Nanobody substitutions at a binding site on FliW

A lone aspartate supplies the only acidic side chain in a largely nonpolar site on the target, the flagellar assembly factor FliW from Desulfovibrionaceae.

Target sequence: MTRLGEREISTDAILHFPRGLVGLEDKRVFTLLPVREGDSPFLLLQCVTDPGLGLLVADPYSFLDDYDVKIENPDRKALKVGNIRQLAILVTVTIPQDKPEDTTLNLQGPIVINTETKIGLQIPQTEAGYPTHFRPIGS

Starting nanobody sequence: QLQLVESGGGLVQAGGSLRLSCTASGSTQPMGWFRQGPGKEREFVAVISASGSTTYYVDSVKGRFTISRDNAKNTLYLQMNSLKSEDTAVYYCAAIVLVYGQKKTYWGKGTRVTVSS

A model of the two together, with the target as the first chain:
């Protein structure tokens, strides 16, 4: 569950990314799969057109109190934002094999989803100085 | 283990219609249809959400194909209208789930659709 929207991100949705993701610009349709039952901050962002492609993502607000994502007007229009409470934030996660304590989050590349329109964008936050390898556990 | 069984393929003339079915052994995950034409890679056709509330189609079938599901019967459907020769392919039902945090893709064995001109 993200703090920016009132709604939990539903796994019963097909999400459209009109610009794809950074480095995956041709992959434009995704769904979210729960990694485990219950309230887990982790989800799999699964490309529906390419079954071999999925990205582990997480609710950054399960790990951080202060994470301010800047969304400029062109991106707000692309997301078709009516209300900021419509938006949810996910970040990609890397879990090293055999060392889950070294998990990192890419806070520079948040994935913003409008939970009403089902449109998502990855919106780089290069000016904010956020790390690409934030360690939420035992840094 | 999720088992997927397709049926409904066959020979049909261009402009005709077929309805494919896929019976799943259970579960309520998102499901989809893929196809593999002669000498081609397997390609995406359509996907439907777990509840059936949202769908997405490859552009080449929009307006001609309709994906649907009946969750009480654990059955996925693909209604194919206005068929063209380029729709000739083996059609596969697919589901992607996480099992103990591991991504697993389940495929049916496929059902052949041949569209003659």
């Amino acid at each position: 569950m993200t703090r920016l929207g009132e709604r939990e991100i539903s796994t019963d949705a097909i999400l459209h990314f009109p610009r794809g993701l950074v480095g995956l610009e041709d992959k434009r349709v995704f769904t979210l799969l729960p990694v485990r039952e219950g309230d887990s901050p982790f989800l799999l962002l699964q490309c529906v057109t390419d079954p071999g492609l999925g990205l582990l993502v997480a609710d950054p607000y399960s790990f951080l109190d202060d994470y301010d994502v800047k969304i400029e007007n062109p991106d707000r229009k692309a997301l078709k934002v009516g209300n900021i409470r419509q938006l949810a934030i996910l970040v990609t996660v890397t879990i090293p094999q055999d060392k889950p304590e070294d998990t990192t989050l890419n806070l520079q590349g948040p994935i913003v989803i409008n939970t009403e329109t089902k449109i998502g964008l990855q919106i780089p936050q290069t000016e904010a100085g956020y790390p690409t390898h934030f360690r939420p556990i035992g840094s | 283990q999720l088992q997927l069984v397709e049926s409904g393929g066959g020979l049909v003339q261009a402009g005709g219609s077929l309805r494919l079915s896929c019976t799943a052994s259970g579960s309520t995950q998102p499901m989809g249809w893929f196809r593999q034409g002669p000498g081609k890679e397997r390609e995406f056709v359509a996907v439907i959400s777990a509840s059936g509330s949202t769908t997405y189609y490859v552009d080449s079938v929009k307006g001609r194909f309709t994906i649907s599901r009946d969750n009480a019967k654990n059955t996925l459907y693909l209604q194919m209208n206005s068929l063209k020769s380029e729709d000739t392919a083996v059609y596969y039902c697919a589901a992607i789930v996480l099992v103990y945090g591991q991504k697993k893709t389940y495929w049916g064995k496929g059902t052949r659709v041949t569209v003659s001109s």

All structures and effects on binding here are computational predictions, not measurements. Residues are numbered sequentially along each chain, without an antibody numbering scheme. Each round makes substitutions in the current lead, the best nanobody so far, and is judged against it.

1. S51I replaces a serine that hydrogen bonds to that aspartate, target D12, through both backbone and side chain. The variant is a comparable predicted binder and is not kept. Isoleucine retains the backbone bond and rests against D12, while binder S53 gains a bond to D12's backbone, so the hydroxyl seems dispensable.

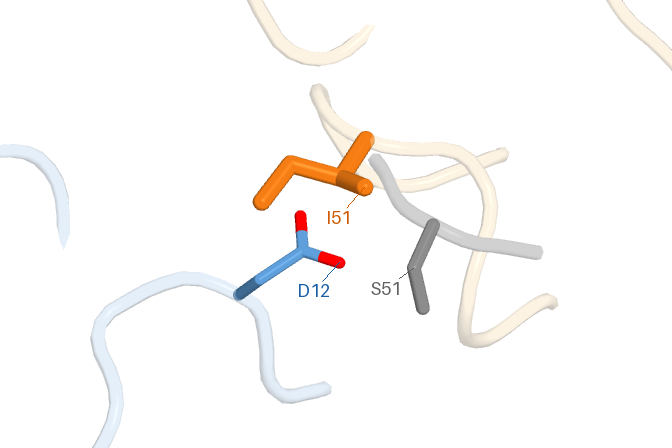
S51I beside target D12, with the old side chain in gray, the new one in orange and the target in blue. Dashes in these pictures mark polar contacts in a single prediction; the discussion ignores those that don't recur across predictions.

2. S49R/I96L/L98R/G101L changes a serine bonded to target D12, two nonpolar residues lying against target L33, and a glycine grazing target V35. The result is a poorer predicted binder. No reliable pose emerges. Long, charged arginines may fit badly here, but no single substitution can be blamed.

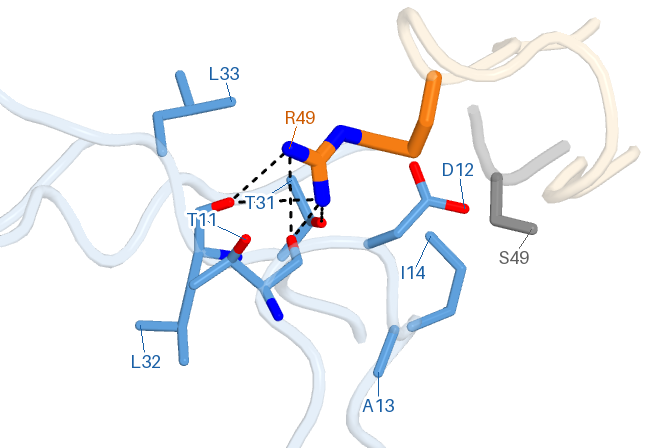
S49R near target D12, A13 and I14.

3. S51T/I96L/G101L/K103R alters three of the positions already described, plus a lysine that touches target L44 and bonds to the backbone of target P51 and G52. This too is a poorer predicted binder. Its placement is uncertain, so contacts cannot explain the loss.

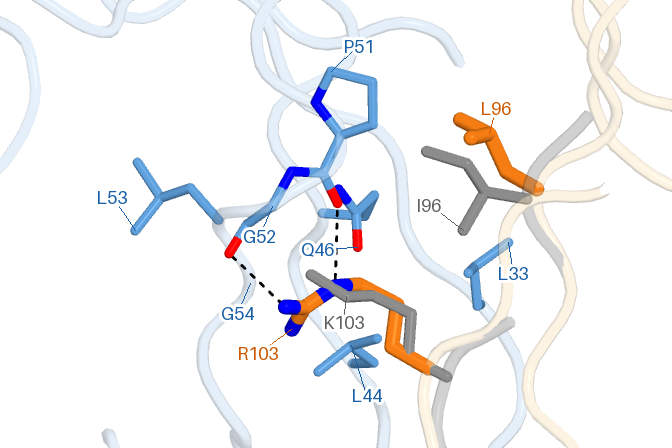
K103R and I96L among target L33, L44, Q46 and P51.

4. K103L changes only that lysine, which spans target L44 and the P51 loop. A poorer predicted binder results, with no dependable pose. Leucine offers hydrocarbon but no amino group, so the likely cost is the hydrogen bonding to the target backbone.

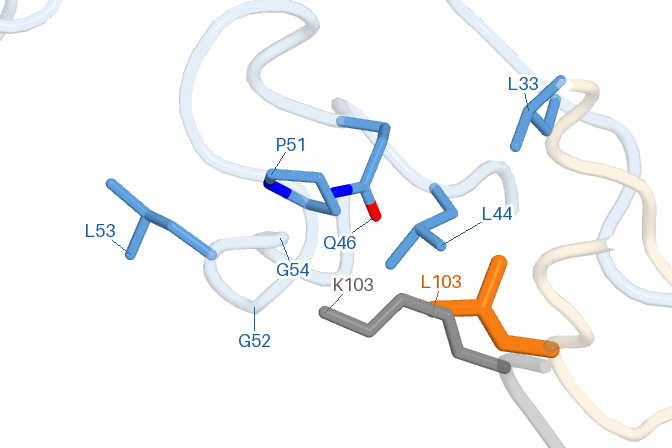
K103L near target L44, P51 and G52.

5. K103I puts a beta-branched side chain in place of the same backbone-bonding lysine. Again the variant is a poorer predicted binder. Its geometry is unresolved, but the agreement with leucine suggests that nonpolar contact alone is not enough here.

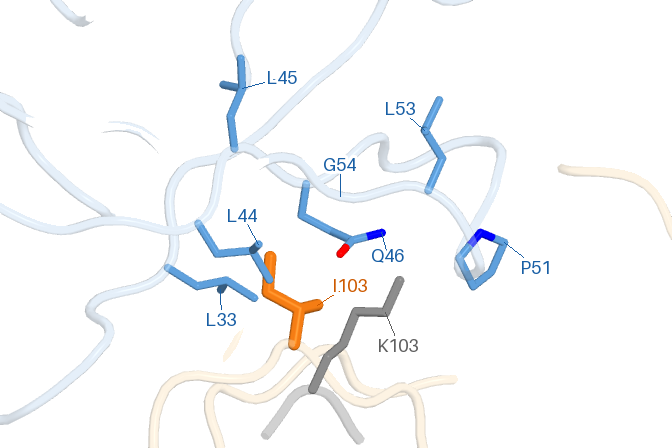
K103I, laid onto the earlier design's pose, near target L44, Q46 and P51.

6. S49R/S51H/G101V/K103L replaces both serines bonded to target D12, the glycine by target V35 and the lysine by target P51. It is a far poorer predicted binder and cannot be placed reliably. K103L is unfavorable alone, and the other substitutions may compound that loss.

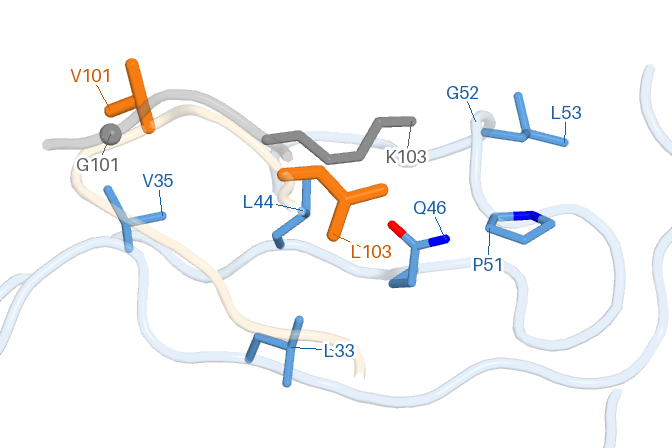
K103L and G101V with target V35, L44 and P51.

7. P30T exchanges a proline that rests on target L33. The variant is neither a better nor a poorer predicted binder, so proline stays. Threonine hydrogen bonds to target T31, while binder Q29 settles against target L33 and P34. The new contacts seem to be an even trade for the old.

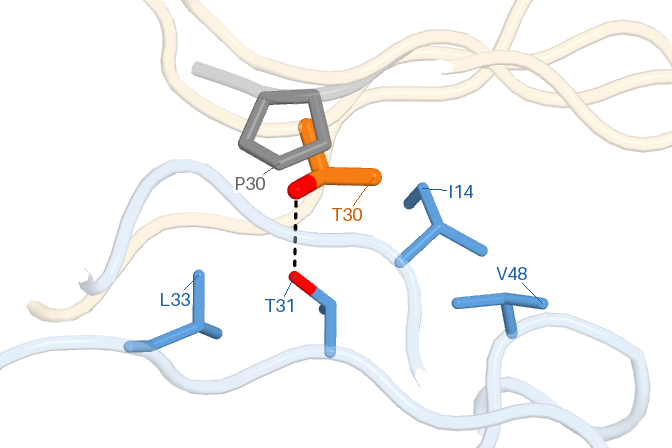
P30T beside target T31 and L33.

8. S51E puts an acid in place of the serine doubly bonded to target D12. As a predicted binder it is about level with the current lead, which stands. Two negative charges now lie close together, but the backbone bond survives. As with isoleucine, that bond may matter more than the side chain.

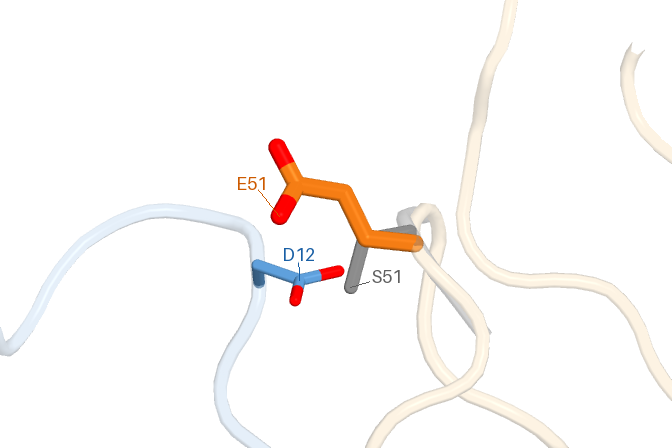
S51E next to target D12.

9. T54V swaps a hydroxyl for a methyl in a residue that touches target I14 and bonds to its backbone. This makes a poorer predicted binder, without a trustworthy pose. Because valine and threonine have nearly the same shape, the missing hydroxyl is the probable cause.

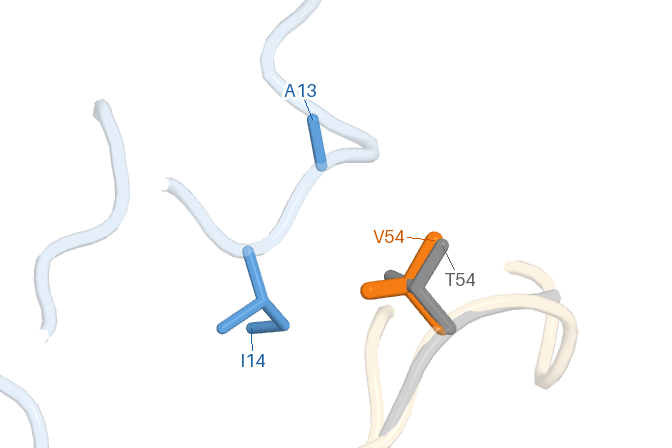
T54V, laid onto the earlier design's pose, by target A13 and I14.

10. S49T adds a methyl to a serine that bonds to target D12 and touches target I14. The variant is a better predicted binder and becomes the current lead. Threonine keeps those contacts and binder Y56 now reaches I14, although binder A50 and T54 each lose a hydrogen bond and I96 leaves target P51. Snugger packing around a preserved hydroxyl may explain the gain.

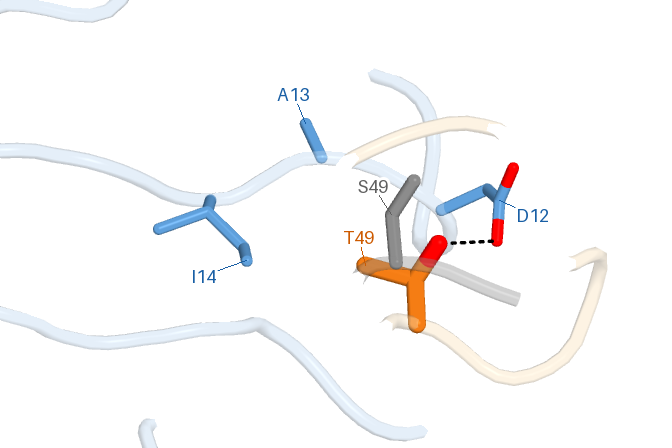
S49T with target D12, A13 and I14.

11. S53K/Y56V/L98M/Y100V changes a serine bonded to target D12, a tyrosine on target I14 and V29, a leucine on target L33 and P34, and a tyrosine skimming target V35. Together they give a poorer predicted binder. Binder K53 loses the bond and V100 has no steady contact, while V56 keeps its partners and M98 meets target L33 and V35. The lost bond is one plausible cause, but it is not tested alone.

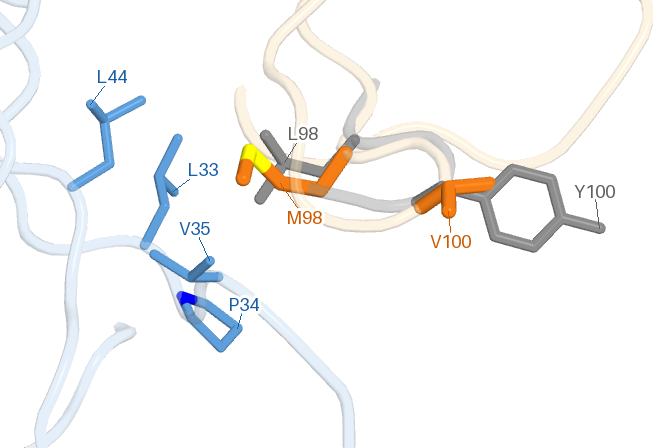
L98M and Y100V near target L33, P34 and V35.

12. Q29H replaces a glutamine in faint contact with target L33 and P34. The histidine version is a poorer predicted binder. It makes no lasting contact itself, and binder K103 trades its hold on target Q46 for a bond to the backbone of target G52. These shifts do not clearly explain the result.

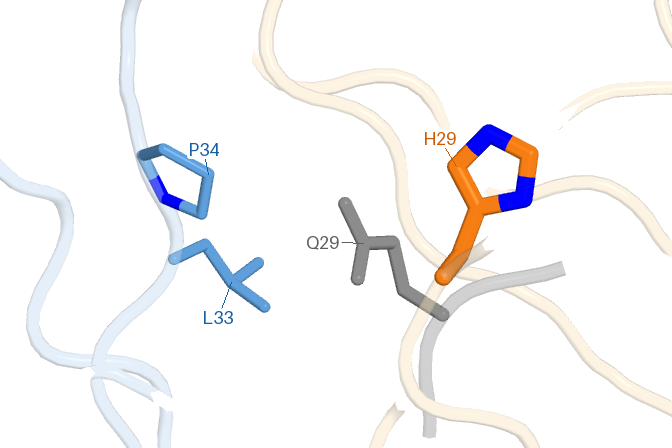
Q29H beside target L33 and P34.

13. G101F puts an aromatic ring where glycine only brushes target V35. The result, a far better predicted binder, is the new current lead. The ring lies against target V35, F42, L56 and I95, and binder residues 100 and 101 both form backbone-to-backbone bonds with V35. Covering this hydrophobic patch while pairing the backbones probably accounts for the large gain.

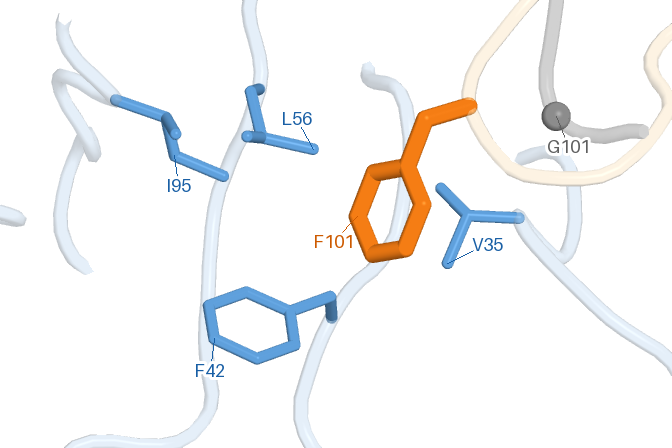
G101F with target V35, F42, L56 and I95.

14. F101Y adds a hydroxyl to the ring on those four nonpolar target residues. It yields a far poorer predicted binder, so phenylalanine stays. Tyrosine still touches target V35 and F42 but loses L56, I95 and both of the loop's backbone bonds to V35. Burying a hydroxyl without a partner is costly, which may push the ring out of position.

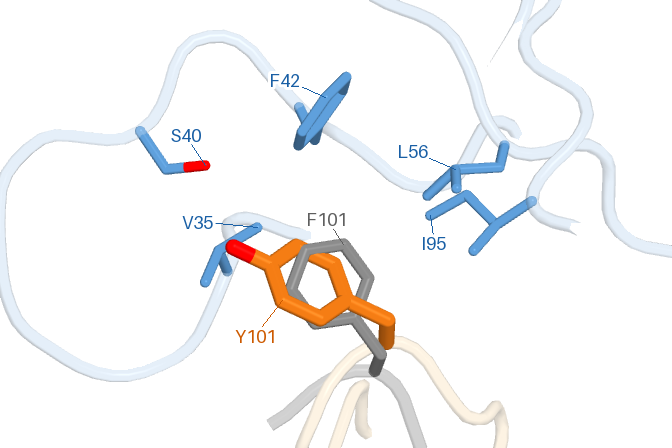
F101Y with target V35, S40, F42, L56 and I95.

15. L98V shortens a side chain touching target L33, V35 and L44. This is a better predicted binder and is carried forward. Valine keeps L33 and V35 but gives up L44, and binder K103 regains its packing against target Q46. The smaller residue may leave its neighbors more room to settle.

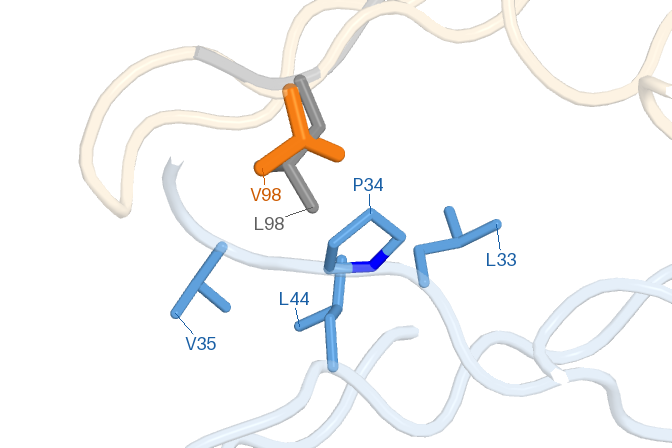
L98V among target L33, V35 and L44.

16. P30L/T54S/Y100E/K104S alters the proline on target L33, a threonine touching target I14 and bonded to the D12 backbone, a tyrosine backbone-paired with target V35, and a lysine with no stable contact. The combination is a better predicted binder and takes over as the current lead. Binder L30 meets target T31, S54 keeps its bond while touching target A13, and S104 remains unengaged. Binder E100 keeps the backbone pairing and adds a salt bridge to target R36. That charge pair may help, but no substitution is isolated.

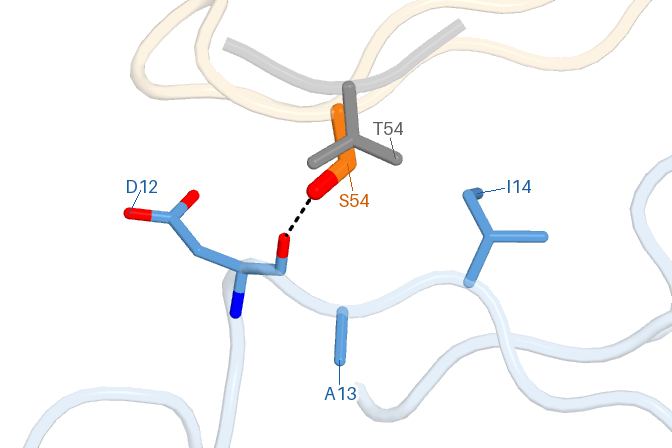
T54S beside target D12, A13 and I14.

The best design overall carries P30L/S49T/T54S/L98V/Y100E/G101F/K104S and is a far better predicted binder than the start, with a confidently modelled interface.

Final nanobody sequence: QLQLVESGGGLVQAGGSLRLSCTASGSTQLMGWFRQGPGKEREFVAVITASGSSTYYVDSVKGRFTISRDNAKNTLYLQMNSLKSEDTAVYYCAAIVVVEFQKSTYWGKGTRVTVSS

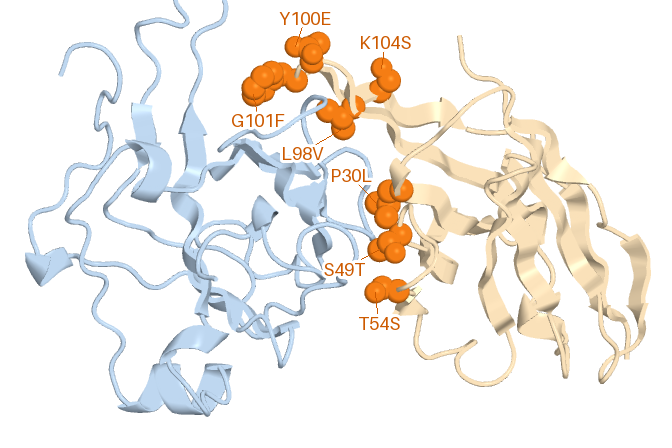
The whole final complex, with the target in pale blue, the binder in pale orange and side chains that differ from the start as orange spheres.

Against FliW, the predictions most strongly favor phenylalanine at binder position 101, covering target V35, F42 and L56 while its loop pairs with the V35 backbone. Nearby they prefer a compact valine at 98 and a lysine at 103 that can donate hydrogen bonds to target Q46 and the P51 backbone. Glutamate at 100 complements target R36, though its support comes only from a combined substitution.

Around target D12, the predictions favor small hydroxyl-bearing binder residues: threonine at 49, threonine or serine at 54, and possibly serine at 53. Position 51 is more tolerant, probably because it bonds through its backbone. They disfavor tyrosine at 101, leucine or isoleucine at 103, valine at 54 and histidine at 29.